The target is the ArnR1-like winged helix-turn-helix domain-containing protein from Ignisphaera aggregans.

Target sequence: MNRKRNKLLIVMDILETLSRESIAPTRLAIHVNMPYDRLINILRELESKGLIKIVDGSHSRSVVLTDKGLKLLEELRRIKNILSEYGLL

Starting nanobody, numbered sequentially along the chain: QVQLQESGGGLVQAGGSLRLSCAASGSNIRLETMGWYRQAPGKEREFVAGIDYEGSTKYADSVKGRFTISRDNDTVYLQMNSLKPEDTAVYYCAARPTVGDLDSTRGAYWGQGTQVTVSS

Here is the predicted structure of the unmutated complex.
């Protein structure tokens, strides 16, 4: 758990989590094992690129995947599968 | 896993009305976008109407002014008025957990479909 993840793996982990569940940023930080301040900066970057949306609800804030974000996740899954097939993962 | 169940289809005379319903269950994730599609025999499935969680709507030109989409949480409705024989098709409910274009099918869950038949 002390090894740094590269940004690609972090982004994929975030997108995968969002594809499975509705989640608040505080809970997402725990789920992807990351300090909240760092997660929020990544989320703002992803939102600026149209990959996610941070939505204010009546009770709490949540993070939602966009169609563009889902498209990217699907492409990342395909690349991961290809790399696995060649034994590179 | 998300399951969608349509109801309300049937046989109706031209000029008549029908109201379709679709209830979603089994979702761990909020269904941001819901909509209706239809497929006539020998034709491609086509978009009919879509609605997002905030209530914004989009309609196919062929049904605009005659059909009204609405939702109550994870249940979506389609009020179909002034029905024409050309509206005869199997109508499918679709739901997506993502925000985006109301007529997108990316990542959609689909119902089994309900037959609507409009007689002349």
């Amino acid at each position: 758990m002390n090894r740094k993840r590269n940004k690609l793996l972090i982004v994929m982990d975030i997108l995968e989590t969002l594809s499975r569940e509705s989640i608040a940023p505080t809970r997402l930080a725990i789920h992807v094992n990351m300090p909240y301040d760092r997660l929020i900066n990544i989320l703002r970057e992803l939102e600026s690129k149209g990959l996610i949306k941070i939505v204010d609800g009546s009770h709490s804030r949540s993070v939602v995947l966009t169609d563009k974000g889902l498209k990217l996740l699907e492409e990342l899954r395909r690349i991961k599968n290809i790399l696995s097939e060649y034994g590179l993962l | 896993q998300v399951q969608l169940q349509e109801s309300g289809g049937g046989l109706v005379q031209a000029g008549g009305s029908l109201r379709l319903s679709c209830a979603a269950s089994g979702s761990n994730i909020r269904l941001e976008t819901m909509g209706w599609y239809r497929q006539a025999p020998g034709k491609e499935r086509e978009f009919v109407a879509g609605i997002d969680y905030e209530g914004s709507t989009k309609y196919a030109d062929s049904v605009k002014g005659r059909f009204t989409i609405s939702r109550d949480n994870d249940t979506v409705y389609l009020q179909m008025n002034s029905l024409k024989p050309e509206d005869t098709a199997v109508y499918y409910c679709a739901a997506r957990p993502t925000v985006g274009d109301l007529d997108s099918t990316r990542g959609a869950y689909w119902g089994q479909g309900t037959q609507v038949t409009v007689s002349s």

Every structure and effect on binding here is a computer model's best guess, and none has been measured.

The first variant swaps Val99→Leu in the binder's CDR3. Val99 rests against the target's Thr66 and makes backbone-to-backbone hydrogen bonds with Leu65 and Asp67. The variant is expected to be a weaker binder, and the starting design remains the template, the best design so far. No reliable binding pose emerges. Leucine has the same backbone groups, so its longer side chain may keep them from reaching their partners.

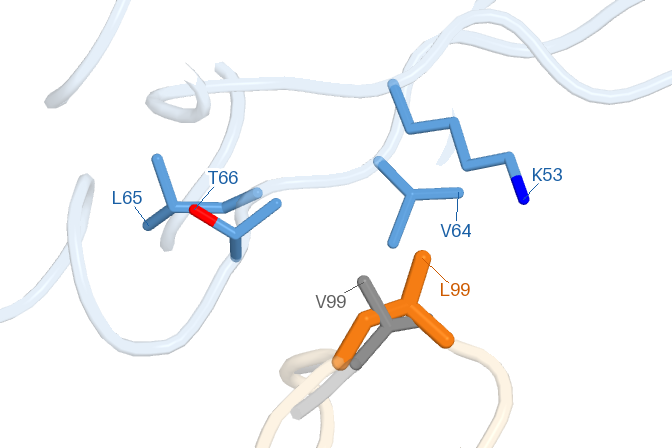
Val99→Leu near the target's Lys53, Val64, Leu65 and Thr66, with the old side chain in gray, the new one in orange and target residues in blue. Here and below, any dashes link polar atoms that lie close in one sampled model; a bond that most other predictions lack is treated as absent in the text.

Val99→Phe puts an aromatic ring at the same position beside the target's Thr66. This is predicted to be very damaging, and again the binder finds no convincing placement. Both replacements are hydrophobic and the larger fares worse, which suggests that space is tight.

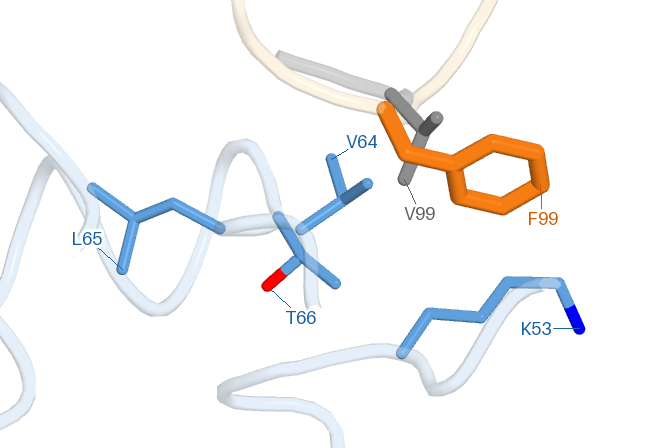
Val99→Phe with the target's Lys53, Val64, Leu65 and Thr66.

Asn28→Trp + Gly100→Lys changes a CDR1 residue that grazes the target's Glu21 and a CDR3 residue that grazes Asp67. The result is expected to be a much weaker binder, with no dependable pose. Tryptophan may be too bulky, or CDR3 may need glycine's flexibility next to Val99, but the two effects cannot be separated.

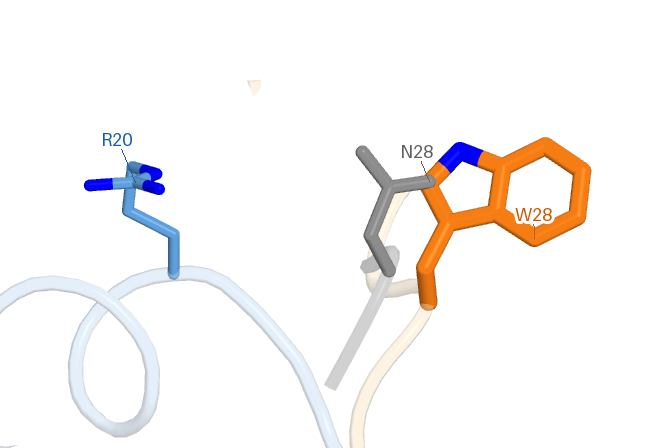
Asn28→Trp near the target's Arg20, with the variant laid onto the template's pose.

Pro97→Trp + Gly107→Leu enlarges two CDR3 residues. The proline only brushes the target's Val64 and Leu65, and the glycine brushes Leu70. The pair is predicted to be severely damaging, and the binding arrangement becomes uncertain. A light contact need not mean spare room, and either swap could also reshape the loop.

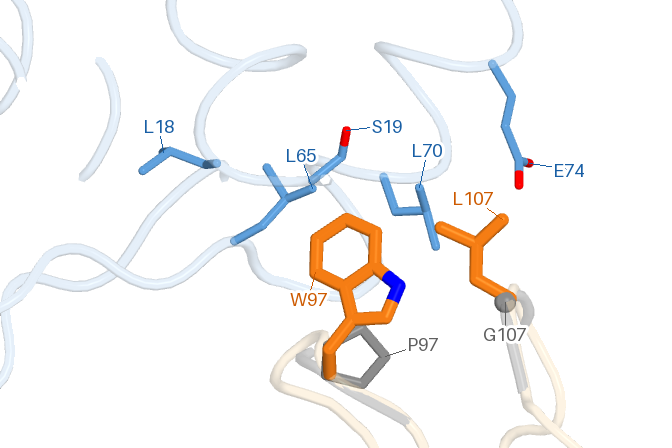
Pro97→Trp + Gly107→Leu laid onto the template's pose, with the target's Leu18, Ser19, Leu65, Leu70 and Glu74.

In Ile29→Trp + Ser104→Thr, the CDR1 isoleucine starts out against the target's Glu21 and Ser22 loop, while the CDR3 serine hardly reaches Asp67. A far weaker binder is expected. With no trustworthy pose to inspect, crowding by the tryptophan is a plausible guess, though the threonine may contribute.

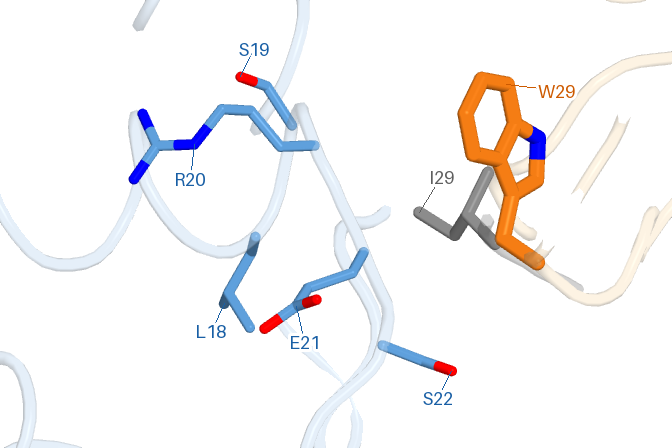
Ile29→Trp with the target's Leu18, Ser19, Arg20, Glu21 and Ser22.

Arg106→Ile replaces a CDR3 residue that lies along a target helix, touching Leu70 and Lys71 and forming a salt bridge with Glu74. The swap is predicted to be tolerated, with no clear gain, so the template stays. Isoleucine contacts Asp67 and Lys71, and the binder's Ser104 gains a hydrogen bond to Asp67. Those contacts, plus the removal of a positive charge near Lys71, may offset the lost salt bridge.

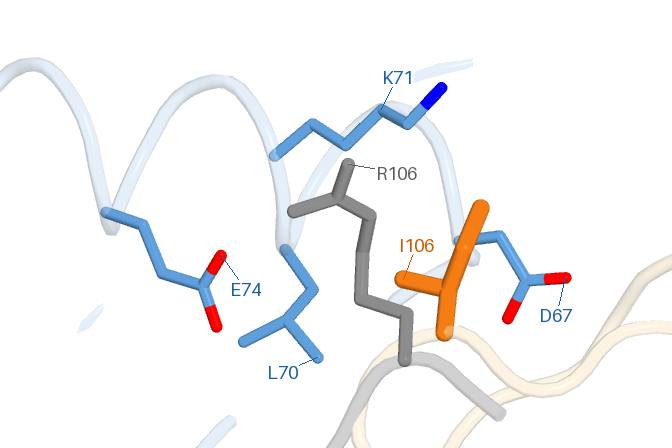
Arg106→Ile with the target's Asp67, Leu70, Lys71 and Glu74.

Glu32→Phe + Pro97→Leu alters both CDR1 and CDR3. Glu32 sits against the target's Val64, and Pro97 skims Val64 and Leu65. This variant is expected to be a stronger binder and becomes the template. The pose shifts: Leu97 meets Arg20, while Phe32 has no consistent target contact. The binder's Asn28 gains a hydrogen bond to the Ser22 backbone, Tyr53 settles against Val55, and Ile29 leaves Glu21. Taking a charge away from hydrophobic Val64 may help, as may leucine's contact with Arg20, but neither swap can be credited alone.

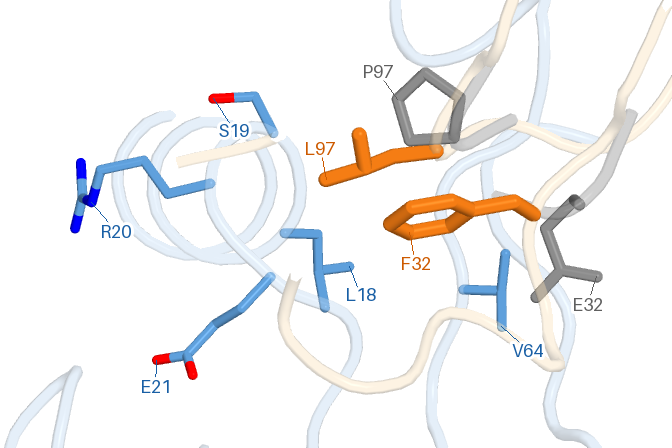
Glu32→Phe + Pro97→Leu with the target's Leu18, Ser19, Arg20, Glu21 and Val64.

Leu31→Ile moves a branch point in a CDR1 side chain that lightly touches the target's Ser22, Val55, Ser62 and Val64. It is predicted to be highly damaging. Ile31 leans on Val64 and the binder's Asn28 gains a hydrogen bond to Ser22, so the contacts do not explain the loss.

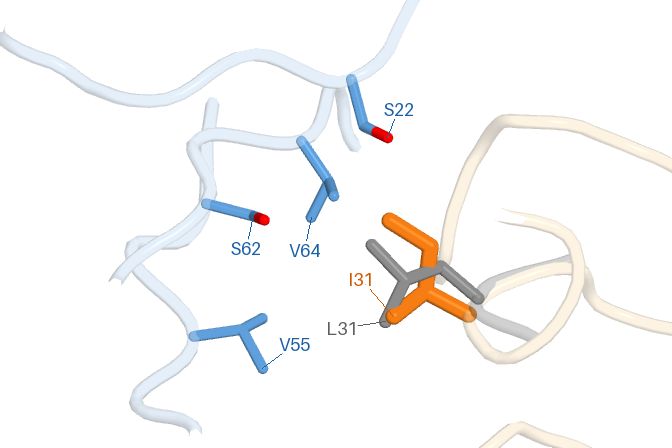
Leu31→Ile with the target's Ser22, Val55, Ser62 and Val64.

Tyr53→Leu + Leu97→Lys replaces the CDR2 tyrosine on the target's Val55 and the CDR3 leucine on Arg20. Predicted binding is about the same, and neither swap is kept. Leu53 still covers Val55, Lys97 hydrogen-bonds to the Arg20 backbone, and the binder's Glu54 forms a salt bridge with the target's Lys53. The new polar contacts may make up for lost hydrophobic surface.

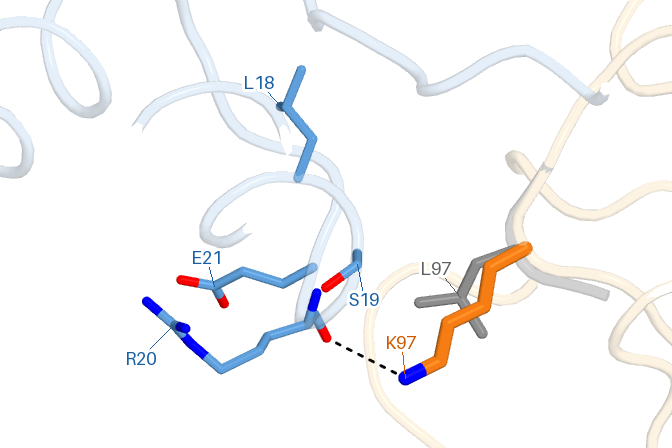
Leu97→Lys with the target's Leu18, Ser19, Arg20 and Glu21.

Ile29→Ala trims a CDR1 side chain that has had no stable target contact since the pose shifted. The swap is predicted to be advantageous and joins the template. Alanine makes no lasting contact in this variant either, leaving the gain without a direct explanation. A smaller residue may let the loop settle more easily, which would fit the poor showing of the Trp29 variant.

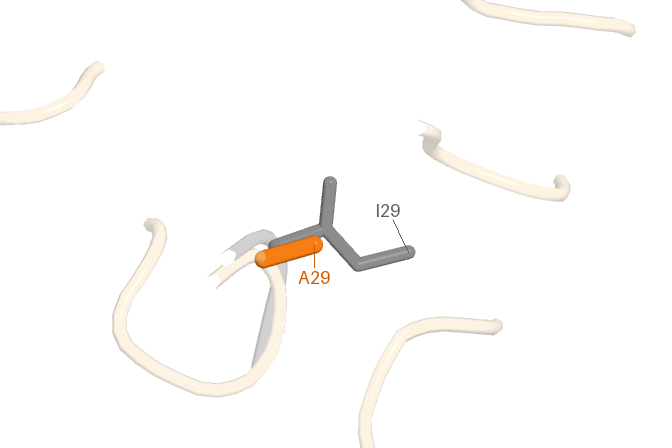
Ile29→Ala, with no target residue close enough to be drawn.

Thr98→His + Asp101→Glu changes two CDR3 partners of the target's Asp67. Thr98 hydrogen-bonds to it while touching Leu65, Thr66 and Leu70. The binder's Asp101 bonds to it through the backbone, with the two negative charges close together. The variant is expected to be a much weaker binder. Both hydrogen bonds survive, His98 keeps threonine's neighbors, and the like charges move apart, so the contacts offer no clear cause. Histidine may simply fit less well than compact threonine.

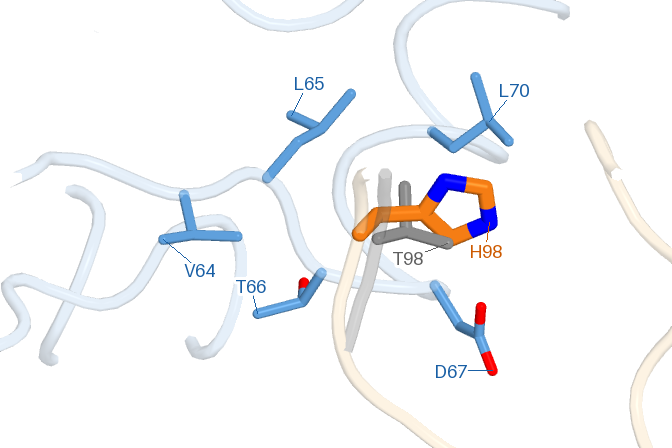
Thr98→His with the target's Val64, Leu65, Thr66, Asp67 and Leu70.

Asn28→Gly removes a CDR1 side chain that hydrogen-bonds to the backbone of the target's Ser22. A stronger binder is expected, and this becomes the template. Glycine has no regular target contact, but the binder's Phe32 now rests on Ser22 and Val64, and Asp101 no longer holds its charge close to the target's Asp67. A more flexible loop may let the ring seat itself, which could be worth more than the lost bond.

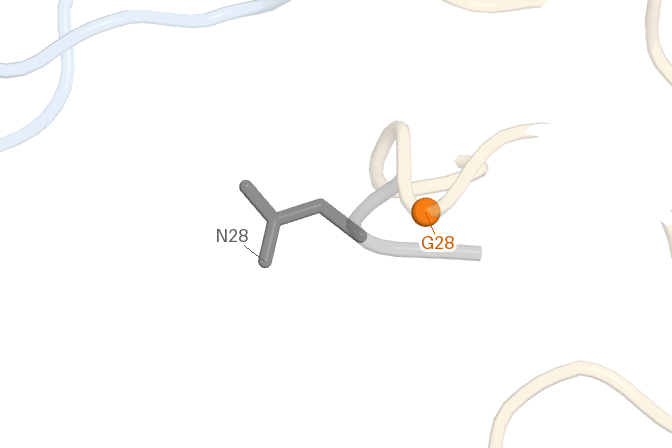
Asn28→Gly with the old binder laid onto the new pose and no target residue close enough to be drawn.

Leu31→Ile returns on this template, where Leu31 has no persistent contact with the target. This time it is predicted to be tolerated, without a gain that would carry it forward. Isoleucine also stays clear of the target. The contrast with its earlier result suggests that the effect depends on the surrounding loop, which now holds Gly28 and Ala29.

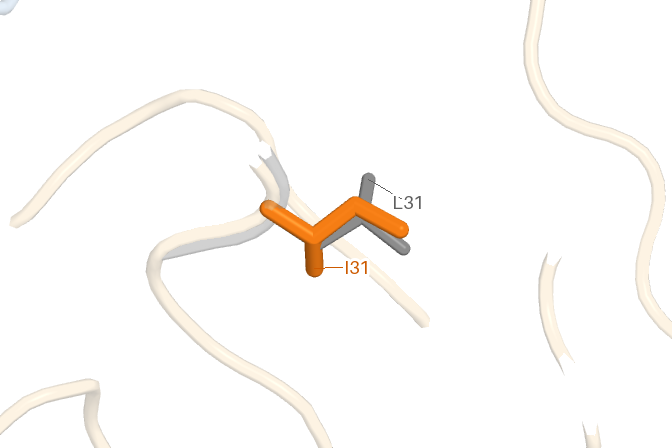
Leu31→Ile on the updated template, with no target residue close enough to be drawn.

Thr33→Val exchanges a hydroxyl for a methyl at a CDR1 position with no firm target contact. Binding is expected to be essentially unchanged, and the template keeps threonine. Valine likewise stays off the target, though the binder's Tyr53 picks up a hydrogen bond to the target's Lys53. The similar shapes of threonine and valine probably make the exchange easy.

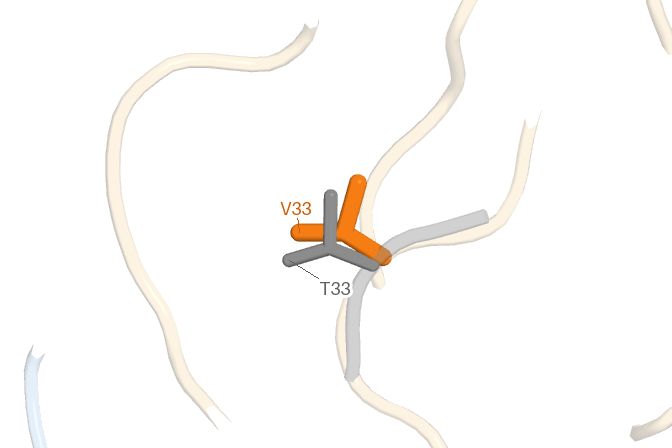
Thr33→Val, with no target residue close enough to be drawn.

Phe32→Ser + Leu97→Val shrinks the binder's side chains on the target's Ser22 and Val64 and on its Arg20, respectively. The combination is predicted to be very damaging. Ser32 only grazes Val64, and Val97 makes faint contact with Leu18, Ser19, Arg20, Val64 and Leu65. Both seem too short to fill the space, although their shares of the loss are unknown.

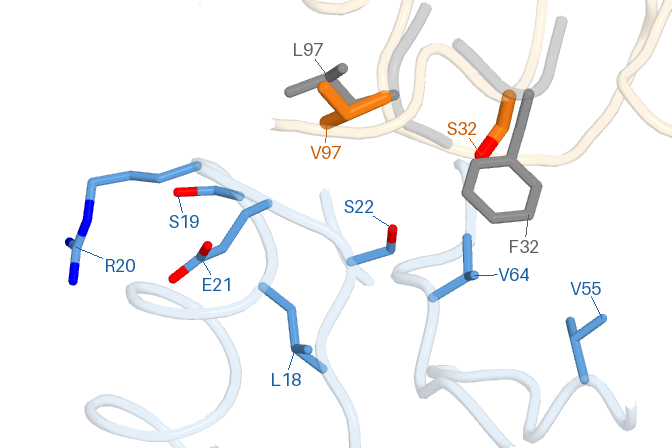
Phe32→Ser + Leu97→Val with the target's Leu18, Ser19, Arg20, Glu21, Ser22, Val55 and Val64.

Val99→Lys + Gly100→Ala revisits the middle of CDR3. Val99 now nestles among the target's Lys53, Val64 and Thr66 while keeping its backbone bonds to Leu65 and Asp67, and Gly100 brushes Asp67. This is expected to be a far weaker binder, and no credible pose is found. Lysine, like leucine and phenylalanine, may be too long here, and it would bring a positive charge near Lys53. Losing the glycine could also strain the loop.

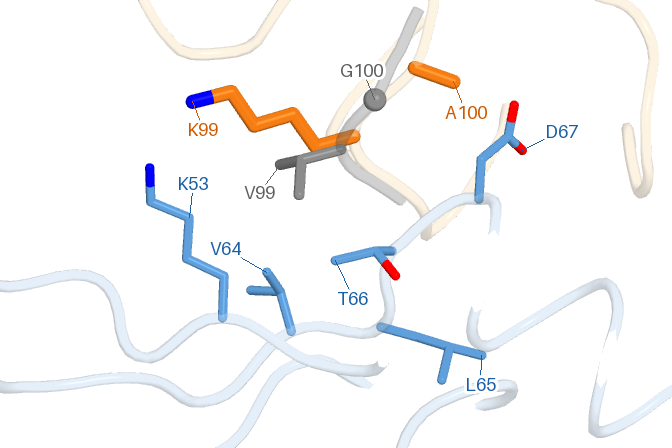
Val99→Lys + Gly100→Ala with the target's Lys53, Val64, Leu65, Thr66 and Asp67.

Tyr53→Phe + Thr98→Ile removes a hydroxyl from each of two binder residues. Tyr53 lies on the target's Val55, while Thr98 touches Leu65, Thr66 and Leu70 and hydrogen-bonds to Asp67. The swaps are predicted to be strongly damaging together. Phe53 stays on Val55, but Ile98 loses the hydrogen bond and the Thr66 contact, and the binder's Asp101 again approaches the like charge of Asp67. Position 98 is the likelier cause, though it is not tested alone. Since the His98 variant kept the bond and also fared badly, size may matter as well as polarity.

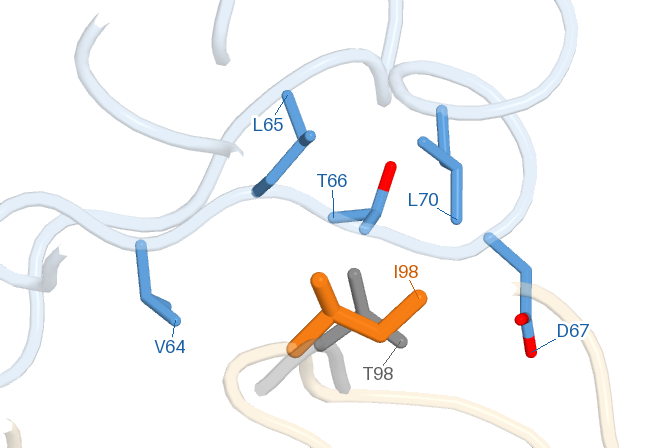
Thr98→Ile with the target's Val64, Leu65, Thr66, Asp67 and Leu70.

The best design overall carries Asn28→Gly + Ile29→Ala + Glu32→Phe + Pro97→Leu. It is expected to be a much stronger binder than the starting nanobody, and its interface is modelled with confidence.

Final sequence: QVQLQESGGGLVQAGGSLRLSCAASGSGARLFTMGWYRQAPGKEREFVAGIDYEGSTKYADSVKGRFTISRDNDTVYLQMNSLKPEDTAVYYCAARLTVGDLDSTRGAYWGQGTQVTVSS

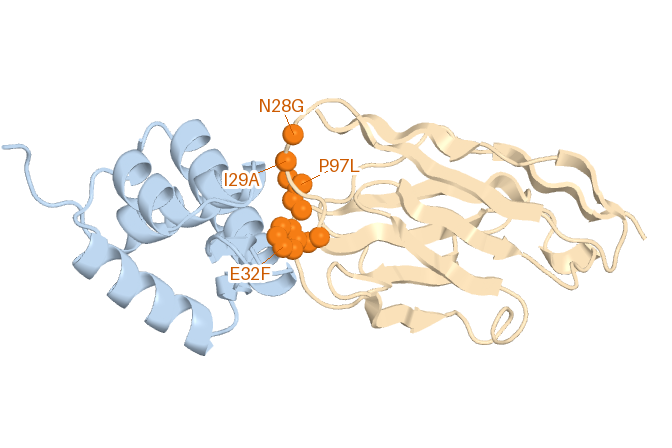
The whole final complex, with the target in pale blue, the binder in pale orange and the side chains that differ from the start as orange spheres.

Against this target, the predictions favor a CDR3 that lies closely along the stretch from Val64 to Asp67. The binder's Val99 supplies backbone hydrogen bonds and a compact hydrophobic side chain, and Thr98 offers a small hydroxyl-bearing partner for Asp67. That target residue also takes a salt bridge from the binder's Arg96 and a backbone hydrogen bond from Asp101. Larger residues at 98 or 99 are best avoided, as is replacing Gly100, although only position 99 was varied alone.

Around this core, the predictions favor side chains with enough reach: Phe32 on the target's Ser22 and Val64, and Leu97 on Arg20. Shortening both is predicted to be costly, as is the variant with tryptophan at 97. The binder's position 53 covers Val55 with tyrosine, or with leucine when paired with Lys97, and Arg106's salt bridge to Glu74 appears replaceable. Beside the target's Glu21 and Ser22 loop, small residues are favored over bulky ones, with glycine at binder position 28 and alanine at 29, which rests against Glu21 in the final model.